Substitutions in a minibinder against the UPF0102 protein EYP82_06260

The surface covered by the binder lay along a helix of the target, the Aquificota UPF0102 protein EYP82_06260, and spread onto a neighbouring strand and several loops. It mixed hydrophobic side chains with lysines and exposed backbone groups.

The target had this sequence: MNKRKIGIQKENLAVNYLKNKGYKIIKQNFYTKYGEIDIIAKNKDTLVFIEVRSKSYNKFGTPEETINKTKQRKIINTAKIFLKNYNLDFEEIRFDVIAIFEENINHIENAFHLE

The starting design, a helical minibinder of 76 residues, had this one: DSRYRQIAKILFAILKFIKSKSPELFREVVAMYEKFIRLIRNGADEEEIYKMFNELFNLIDEAMEEIEEEEEEEEQ

Every structure here was predicted, and every verdict on binding was computed from those models rather than measured.

At the start, the binder's first helix stretched from target Glu91 across Leu83, Lys80 and Ile76 to Arg73. Its third helix lay against target Lys80, Ile81 and Lys84 and reached the loop bearing Lys33 and Tyr34. Each candidate was made from the running best, initially this starting design.

1. Arg3Lys was predicted to boost binding. Near the beginning of the first helix, the arginine had hydrogen-bonded to target Asn87 and the backbone of Leu83, Tyr86 and Leu88. Lysine kept only the bonds to Asn87 and Leu88 and still rested on target Phe90. Elsewhere, binder Ile7, Phe53 and Asn54 gained contact with target Phe90, Leu83 and Lys84, respectively, so the smaller side chain may have let both helices settle more closely. This became the running best.

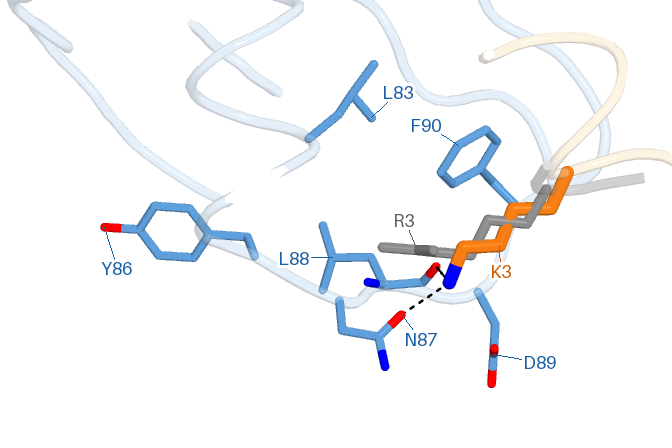
Arg3Lys is shown near target Asn87, Leu88 and Phe90, with the old side chain gray, the new one orange and the target's residues blue. Dashes in these pictures mark polar contacts in a single prediction; the text goes by what most predictions agree on, which may be fewer bonds.

2. Asn54Asp underperformed in silico and was dropped. In the third helix, the asparagine had leaned on target Lys84, and aspartate kept that contact while adding a salt bridge. Surface charge pairs often barely repay the cost of shedding water, but the contacts did not explain an actual loss.

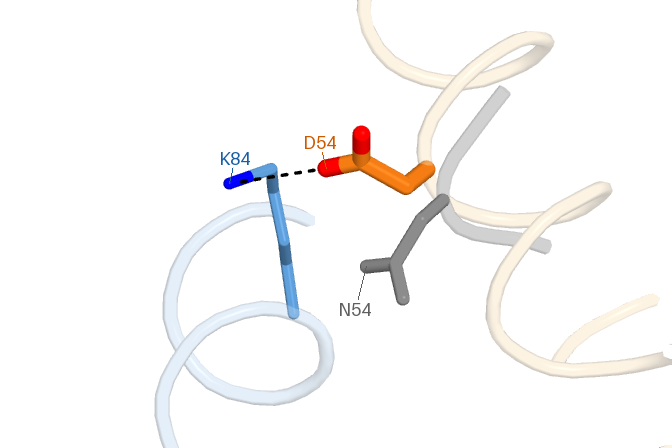
Asn54Asp is shown beside target Lys84.

3. Lys3Arg + Glu68Val was expected to reduce affinity. Arginine still touched target Phe90 but lacked the lysine's hydrogen bonds to Asn87 and Leu88, and the packing of binder Ile7 on target Phe90 and binder Phe53 on target Leu83 disappeared. Late in the third helix, valine kept the glutamate's contact with target Tyr34 but lost its salt bridge to Arg73. Either substitution could have been costly, and neither was kept.

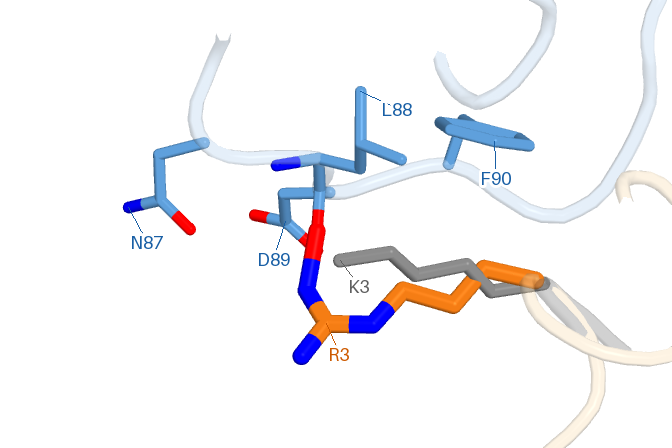
Lys3Arg is shown against the target loop from Asn87 to Phe90.

4. Ile10Leu + Lys16Asn left predicted binding about the same. In the middle of the first helix, leucine stayed on target Lys80 and Leu114 and traded Ile93 for Ile76. Binder Lys16 had hydrogen-bonded to the backbone of target Glu115, whereas asparagine found no lasting partner. The effects were either small or offsetting, and the running best stood.

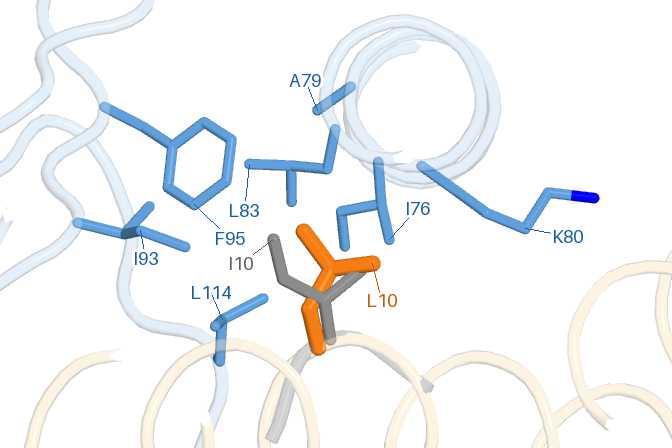
Ile10Leu is shown among target Ile76, Lys80, Ile93 and Leu114.

5. Ile10Leu + Met64Gln outperformed the running best in silico. Leucine again exchanged target Ile93 for Ile76. In the third helix, methionine had simply rested on target Tyr34; glutamine did so too, while hydrogen-bonding to Tyr34, Asn77 and Lys80. An amide, able to donate and accept hydrogen bonds, plausibly suited this polar patch better. Some contacts lapsed, including the bond from binder Lys16 to target Glu115. Both substitutions were carried forward.

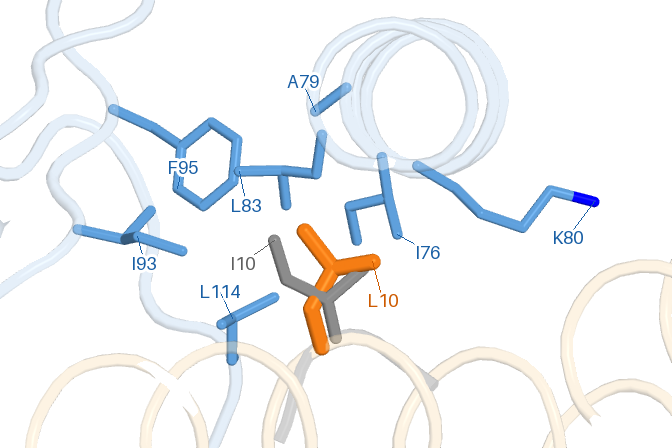
Ile10Leu is shown with target Ile76, Lys80, Ile93 and Leu114 around it.

6. Leu11Phe + Asn54Asp was predicted to diminish binding sharply. Binder Leu11 had lain against target Lys80, and binder Asn54 against target Lys84, but this candidate could not be placed reliably, so its contacts were unknown. A bulky ring may have crowded the interface near Lys80, although the pair alone could not assign the blame. It was discarded.

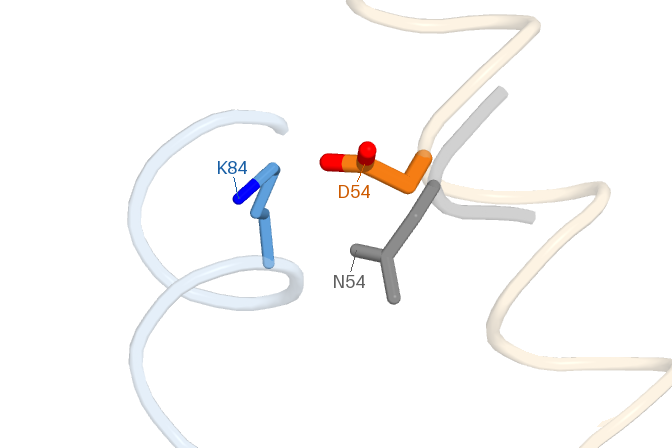
Asn54Asp is shown near target Lys84, with the candidate laid onto the earlier design's pose.

7. Phe17Tyr made no appreciable difference to expected affinity. Either ring, far along the first helix, lay against target Arg73. The added hydroxyl found no partner on the target, which suggested that the ring supplied the contact. Phenylalanine stayed.

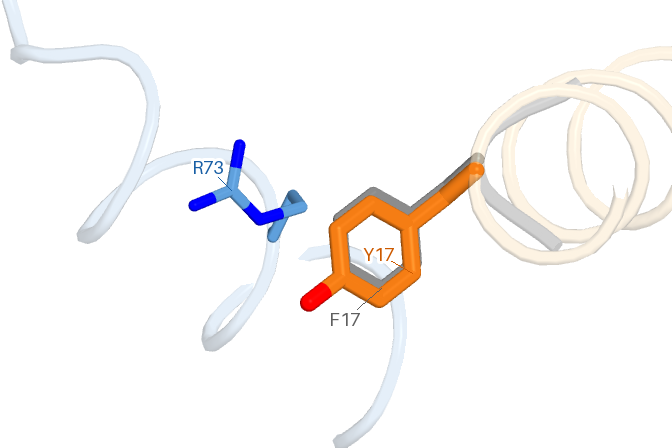
Phe17Tyr is shown beside target Arg73.

8. With Ser2Lys, computed performance held level. Serine, at the tip of the first helix, had touched target Glu91, and lysine added a salt bridge to it. Water probably competed well for both charges at this edge of the interface, and the substitution was not adopted.

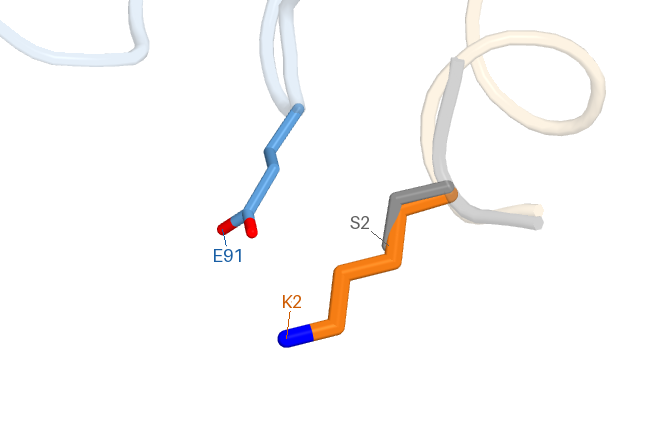
Ser2Lys is shown next to target Glu91.

9. Lys9Ala + Leu11Ile underperformed in silico. Binder position 9 only grazed target Leu114 before and after, while isoleucine lost the leucine's contact with target Lys80. Binder Asp61 also lost its salt bridge to that lysine, and binder Leu10 left target Leu114, although binder Lys16 regained target Glu115. Isoleucine branches closer to the backbone and may have fitted poorly, but its effect was not isolated. The pair was set aside.

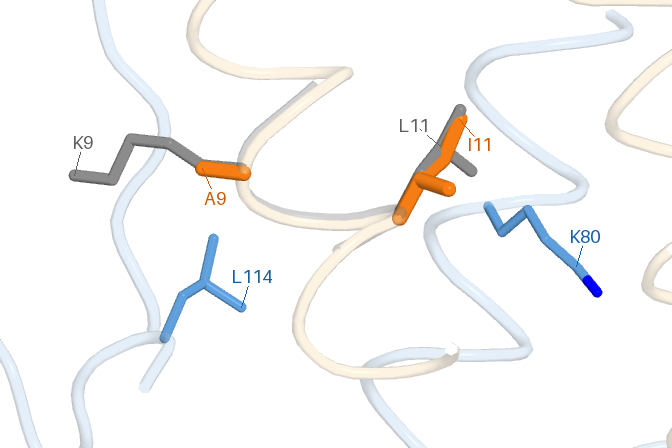
Lys9Ala + Leu11Ile is shown with target Lys80 and Leu114.

10. Gln6Ala was predicted to leave binding essentially unchanged. The glutamine, in the first helix, had lain along target strand residues Glu92 and Ile93 and hydrogen-bonded to the backbone of Ile93. Alanine kept the packing without the bond, which therefore seemed dispensable. The running best retained glutamine.

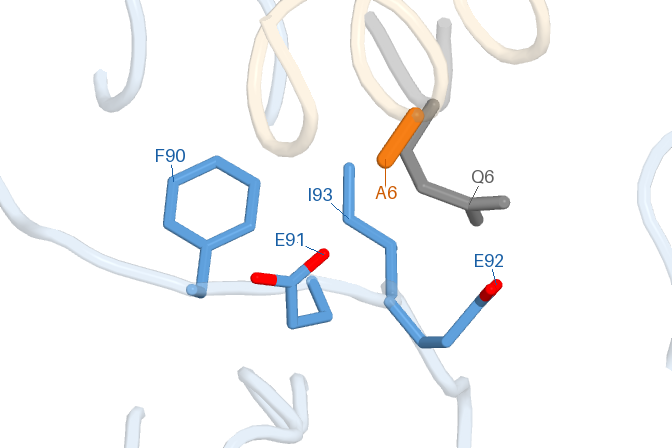
Gln6Ala is shown alongside target Phe90, Glu91, Glu92 and Ile93.

11. For Lys3Met + Phe57Ile, the expectation was reduced affinity. Methionine stayed on target Phe90 but could not donate the lysine's hydrogen bonds to Asn87 and Leu88. In the third helix, phenylalanine had spanned target Lys80, Ile81 and Lys84, whereas isoleucine reached only the lysines. Binder Asp61 also lost its salt bridge to target Lys33. New hydrogen bonds elsewhere apparently did not compensate, and both substitutions were dropped.

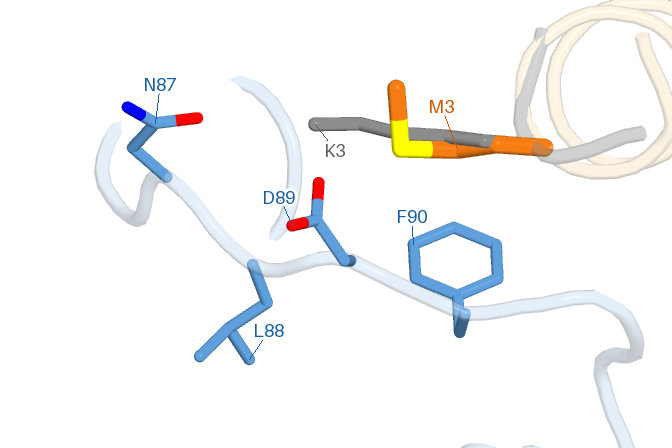
Lys3Met is shown by target Asn87, Leu88, Asp89 and Phe90.

12. Asn54Asp, now alone on the newer running best, performed about equally in silico and was not kept. Aspartate once more added a salt bridge to the existing contact with target Lys84, without predicted benefit. Its neutrality here pointed to Leu11Phe, alone or in combination, as the source of the large loss in candidate 6.

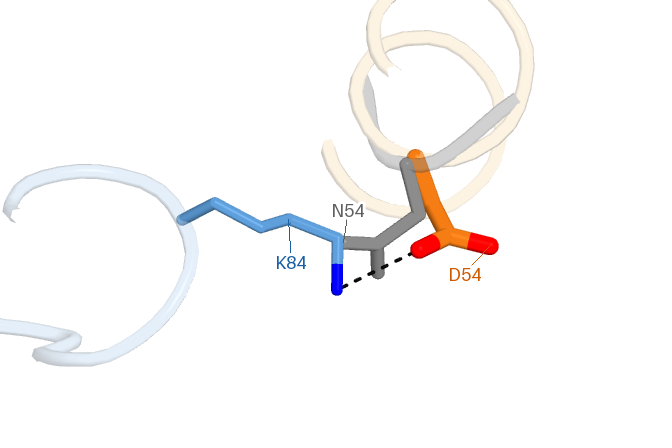
Asn54Asp is shown with target Lys84.

13. Ser2Tyr neither enhanced nor reduced expected affinity to any clear degree. Tyrosine touched target Glu91 just as serine had, and binder Lys16 recovered its bond to the backbone of target Glu115. The large ring seemed to find little extra surface to cover, and serine remained.

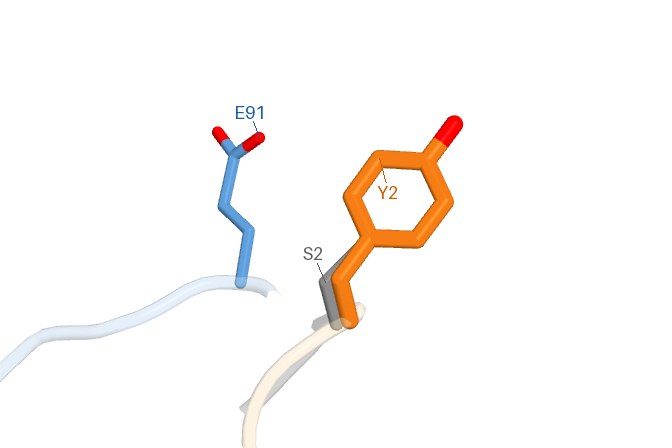
Ser2Tyr is shown beside target Glu91.

14. Ile60Thr was predicted to diminish binding. The isoleucine, in the third helix, had only brushed target Lys80, and threonine formed a hydrogen bond to it. However, binder Asp61 lost its salt bridge to the same lysine, and binder Gln64 its hydrogen bond to target Tyr34. The new hydroxyl may have disturbed a polar network worth more than its own bond. Isoleucine was retained.

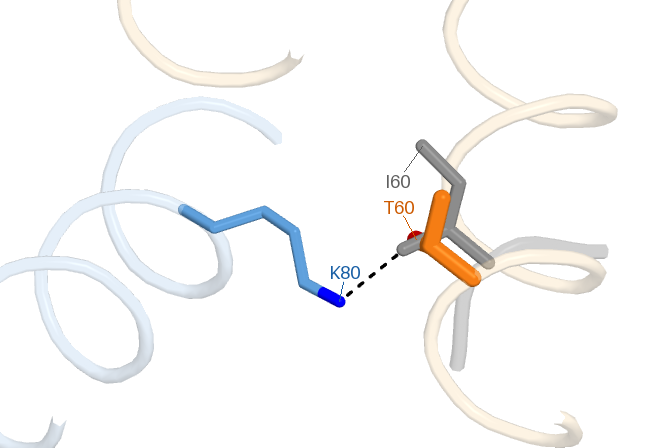
Ile60Thr is shown next to target Lys80.

15. Ser2Arg + Lys9Tyr roughly matched the running best in silico. Arginine kept the serine's contact with target Glu91 and formed a salt bridge with Glu92, while tyrosine, like the lysine before it, scarcely reached target Leu114. Both binder positions appeared peripheral, and neither substitution went forward.

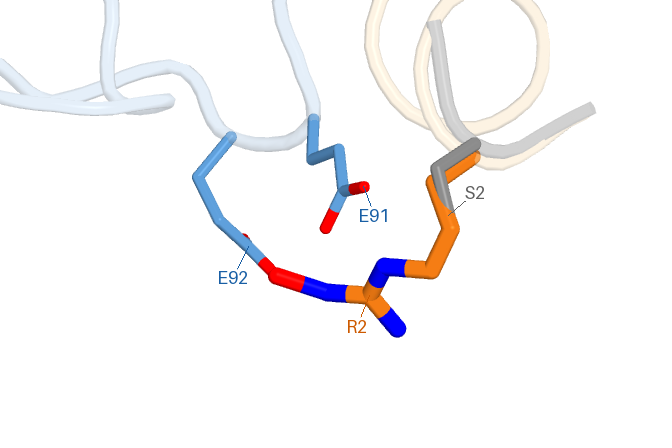
Ser2Arg is shown with target Glu91 and Glu92.

16. Ile7Trp + Asp61Pro was expected to reduce affinity greatly. Binder Ile7 had rested on target Phe90, while binder Asp61 had formed salt bridges with target Lys33 and Lys80 and a hydrogen bond with Tyr34. No dependable model of the new complex emerged. Proline removed the charge and probably distorted the third helix, and tryptophan may have been too large for its place in the first. Either could have sufficed, and the pair was rejected.

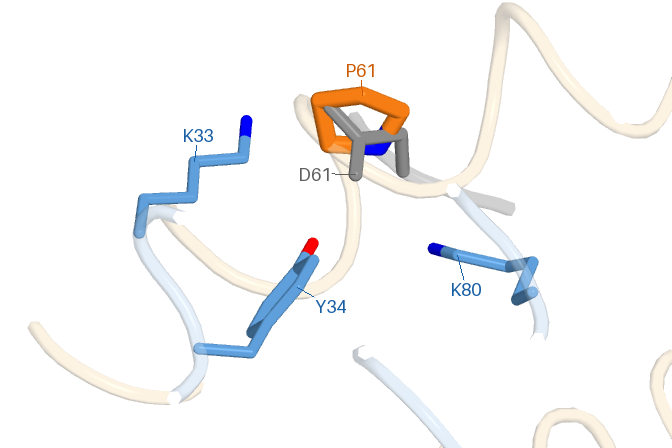
Asp61Pro is shown near target Lys33, Tyr34 and Lys80, with the candidate laid onto the earlier design's pose.

17. Leu10Ile, a return to the original residue, left predicted binding about where it was. Isoleucine kept target Lys80 and Leu114 and touched Phe95 instead of Ile76. Because this reversal cost nothing evident, Met64Gln was the likely source of the gain in candidate 5. Leucine stayed in the running best.

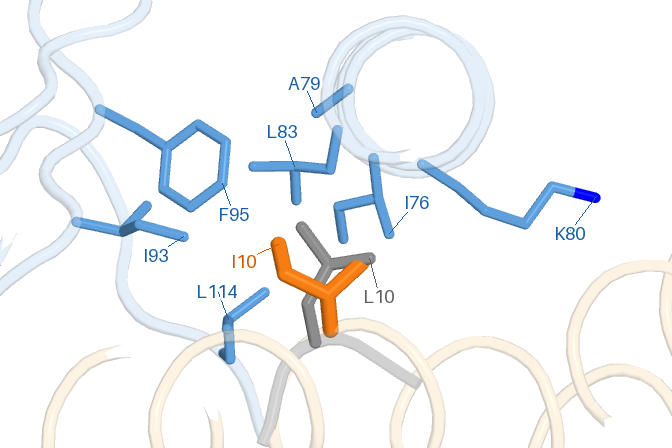
Leu10Ile is shown among target Ile76, Lys80, Phe95 and Leu114.

18. Phe57Glu underperformed badly in silico and was discarded. The ring had covered target Lys80, Ile81 and Lys84; with glutamate, the binder's placement became uncertain. An acid might look well matched to those lysines, but their hydrocarbon stems, together with Ile81, probably formed a greasy patch better covered by a large nonpolar group.

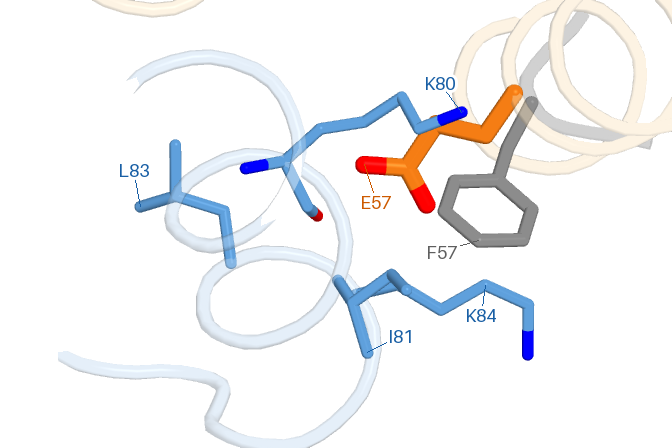
Phe57Glu is shown near target Lys80, Ile81, Leu83 and Lys84, with the candidate laid onto the earlier design's pose.

19. Lys9Asn brought no clear change in expected affinity and was not adopted. Asparagine, like lysine, only skimmed target Leu114. Binder Leu10 lost contact with that residue, while binder Lys16 regained its bond to target Glu115. This tolerance at position 9 made Leu11Ile the likelier cause of the decline in candidate 9.

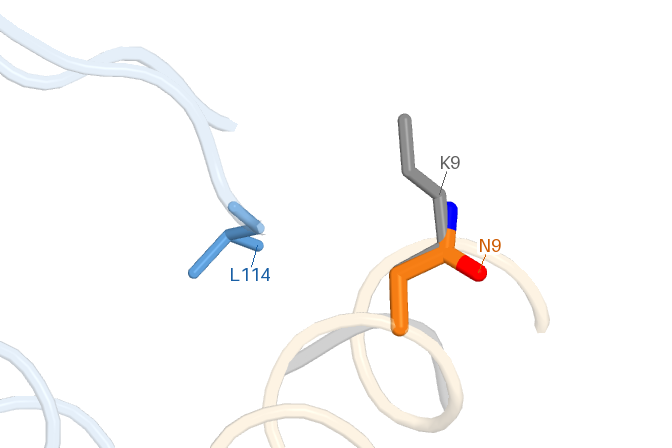
Lys9Asn is shown beside target Leu114.

The overall best was candidate 5, which carried Arg3Lys + Ile10Leu + Met64Gln. It far outperformed the starting design in silico, and its interface was predicted with confidence.

Its sequence was: DSKYRQIAKLLFAILKFIKSKSPELFREVVAMYEKFIRLIRNGADEEEIYKMFNELFNLIDEAQEEIEEEEEEEEQ

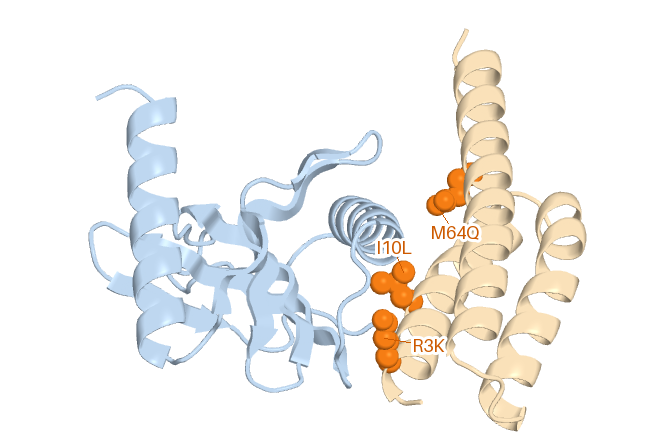
The final complex is shown with the target pale blue, the binder pale orange and the side chains that differ from the start as orange spheres.

Taken together, the predictions favored a binder that surrounded target Lys80 with both nonpolar packing and polar partners. On the binder, that meant a large hydrophobic ring at 57, leucine at 11, either leucine or isoleucine at 10, and isoleucine over threonine at 60, with the untested Ile14 and Phe53 packed nearby. Binder Asp61 supplied an acid between target Lys33 and Lys80, and binder Gln64 an amide for target Tyr34, Asn77 and Lys80. At the other end, lysine at binder position 3 best suited the target loop from Asn87 to Phe90.

Binder positions 2 and 9 tolerated varied side chains, 6 accepted alanine, and 17 took either aromatic ring tried. Extra salt bridges from positions 2 and 54 brought no predicted gain. The models argued against an acid at 57, probably against added bulk or altered branching at 11, and against tryptophan at 7 combined with proline at 61. They favored polar groups that joined the network around target Lys80 while leaving its existing partners in place.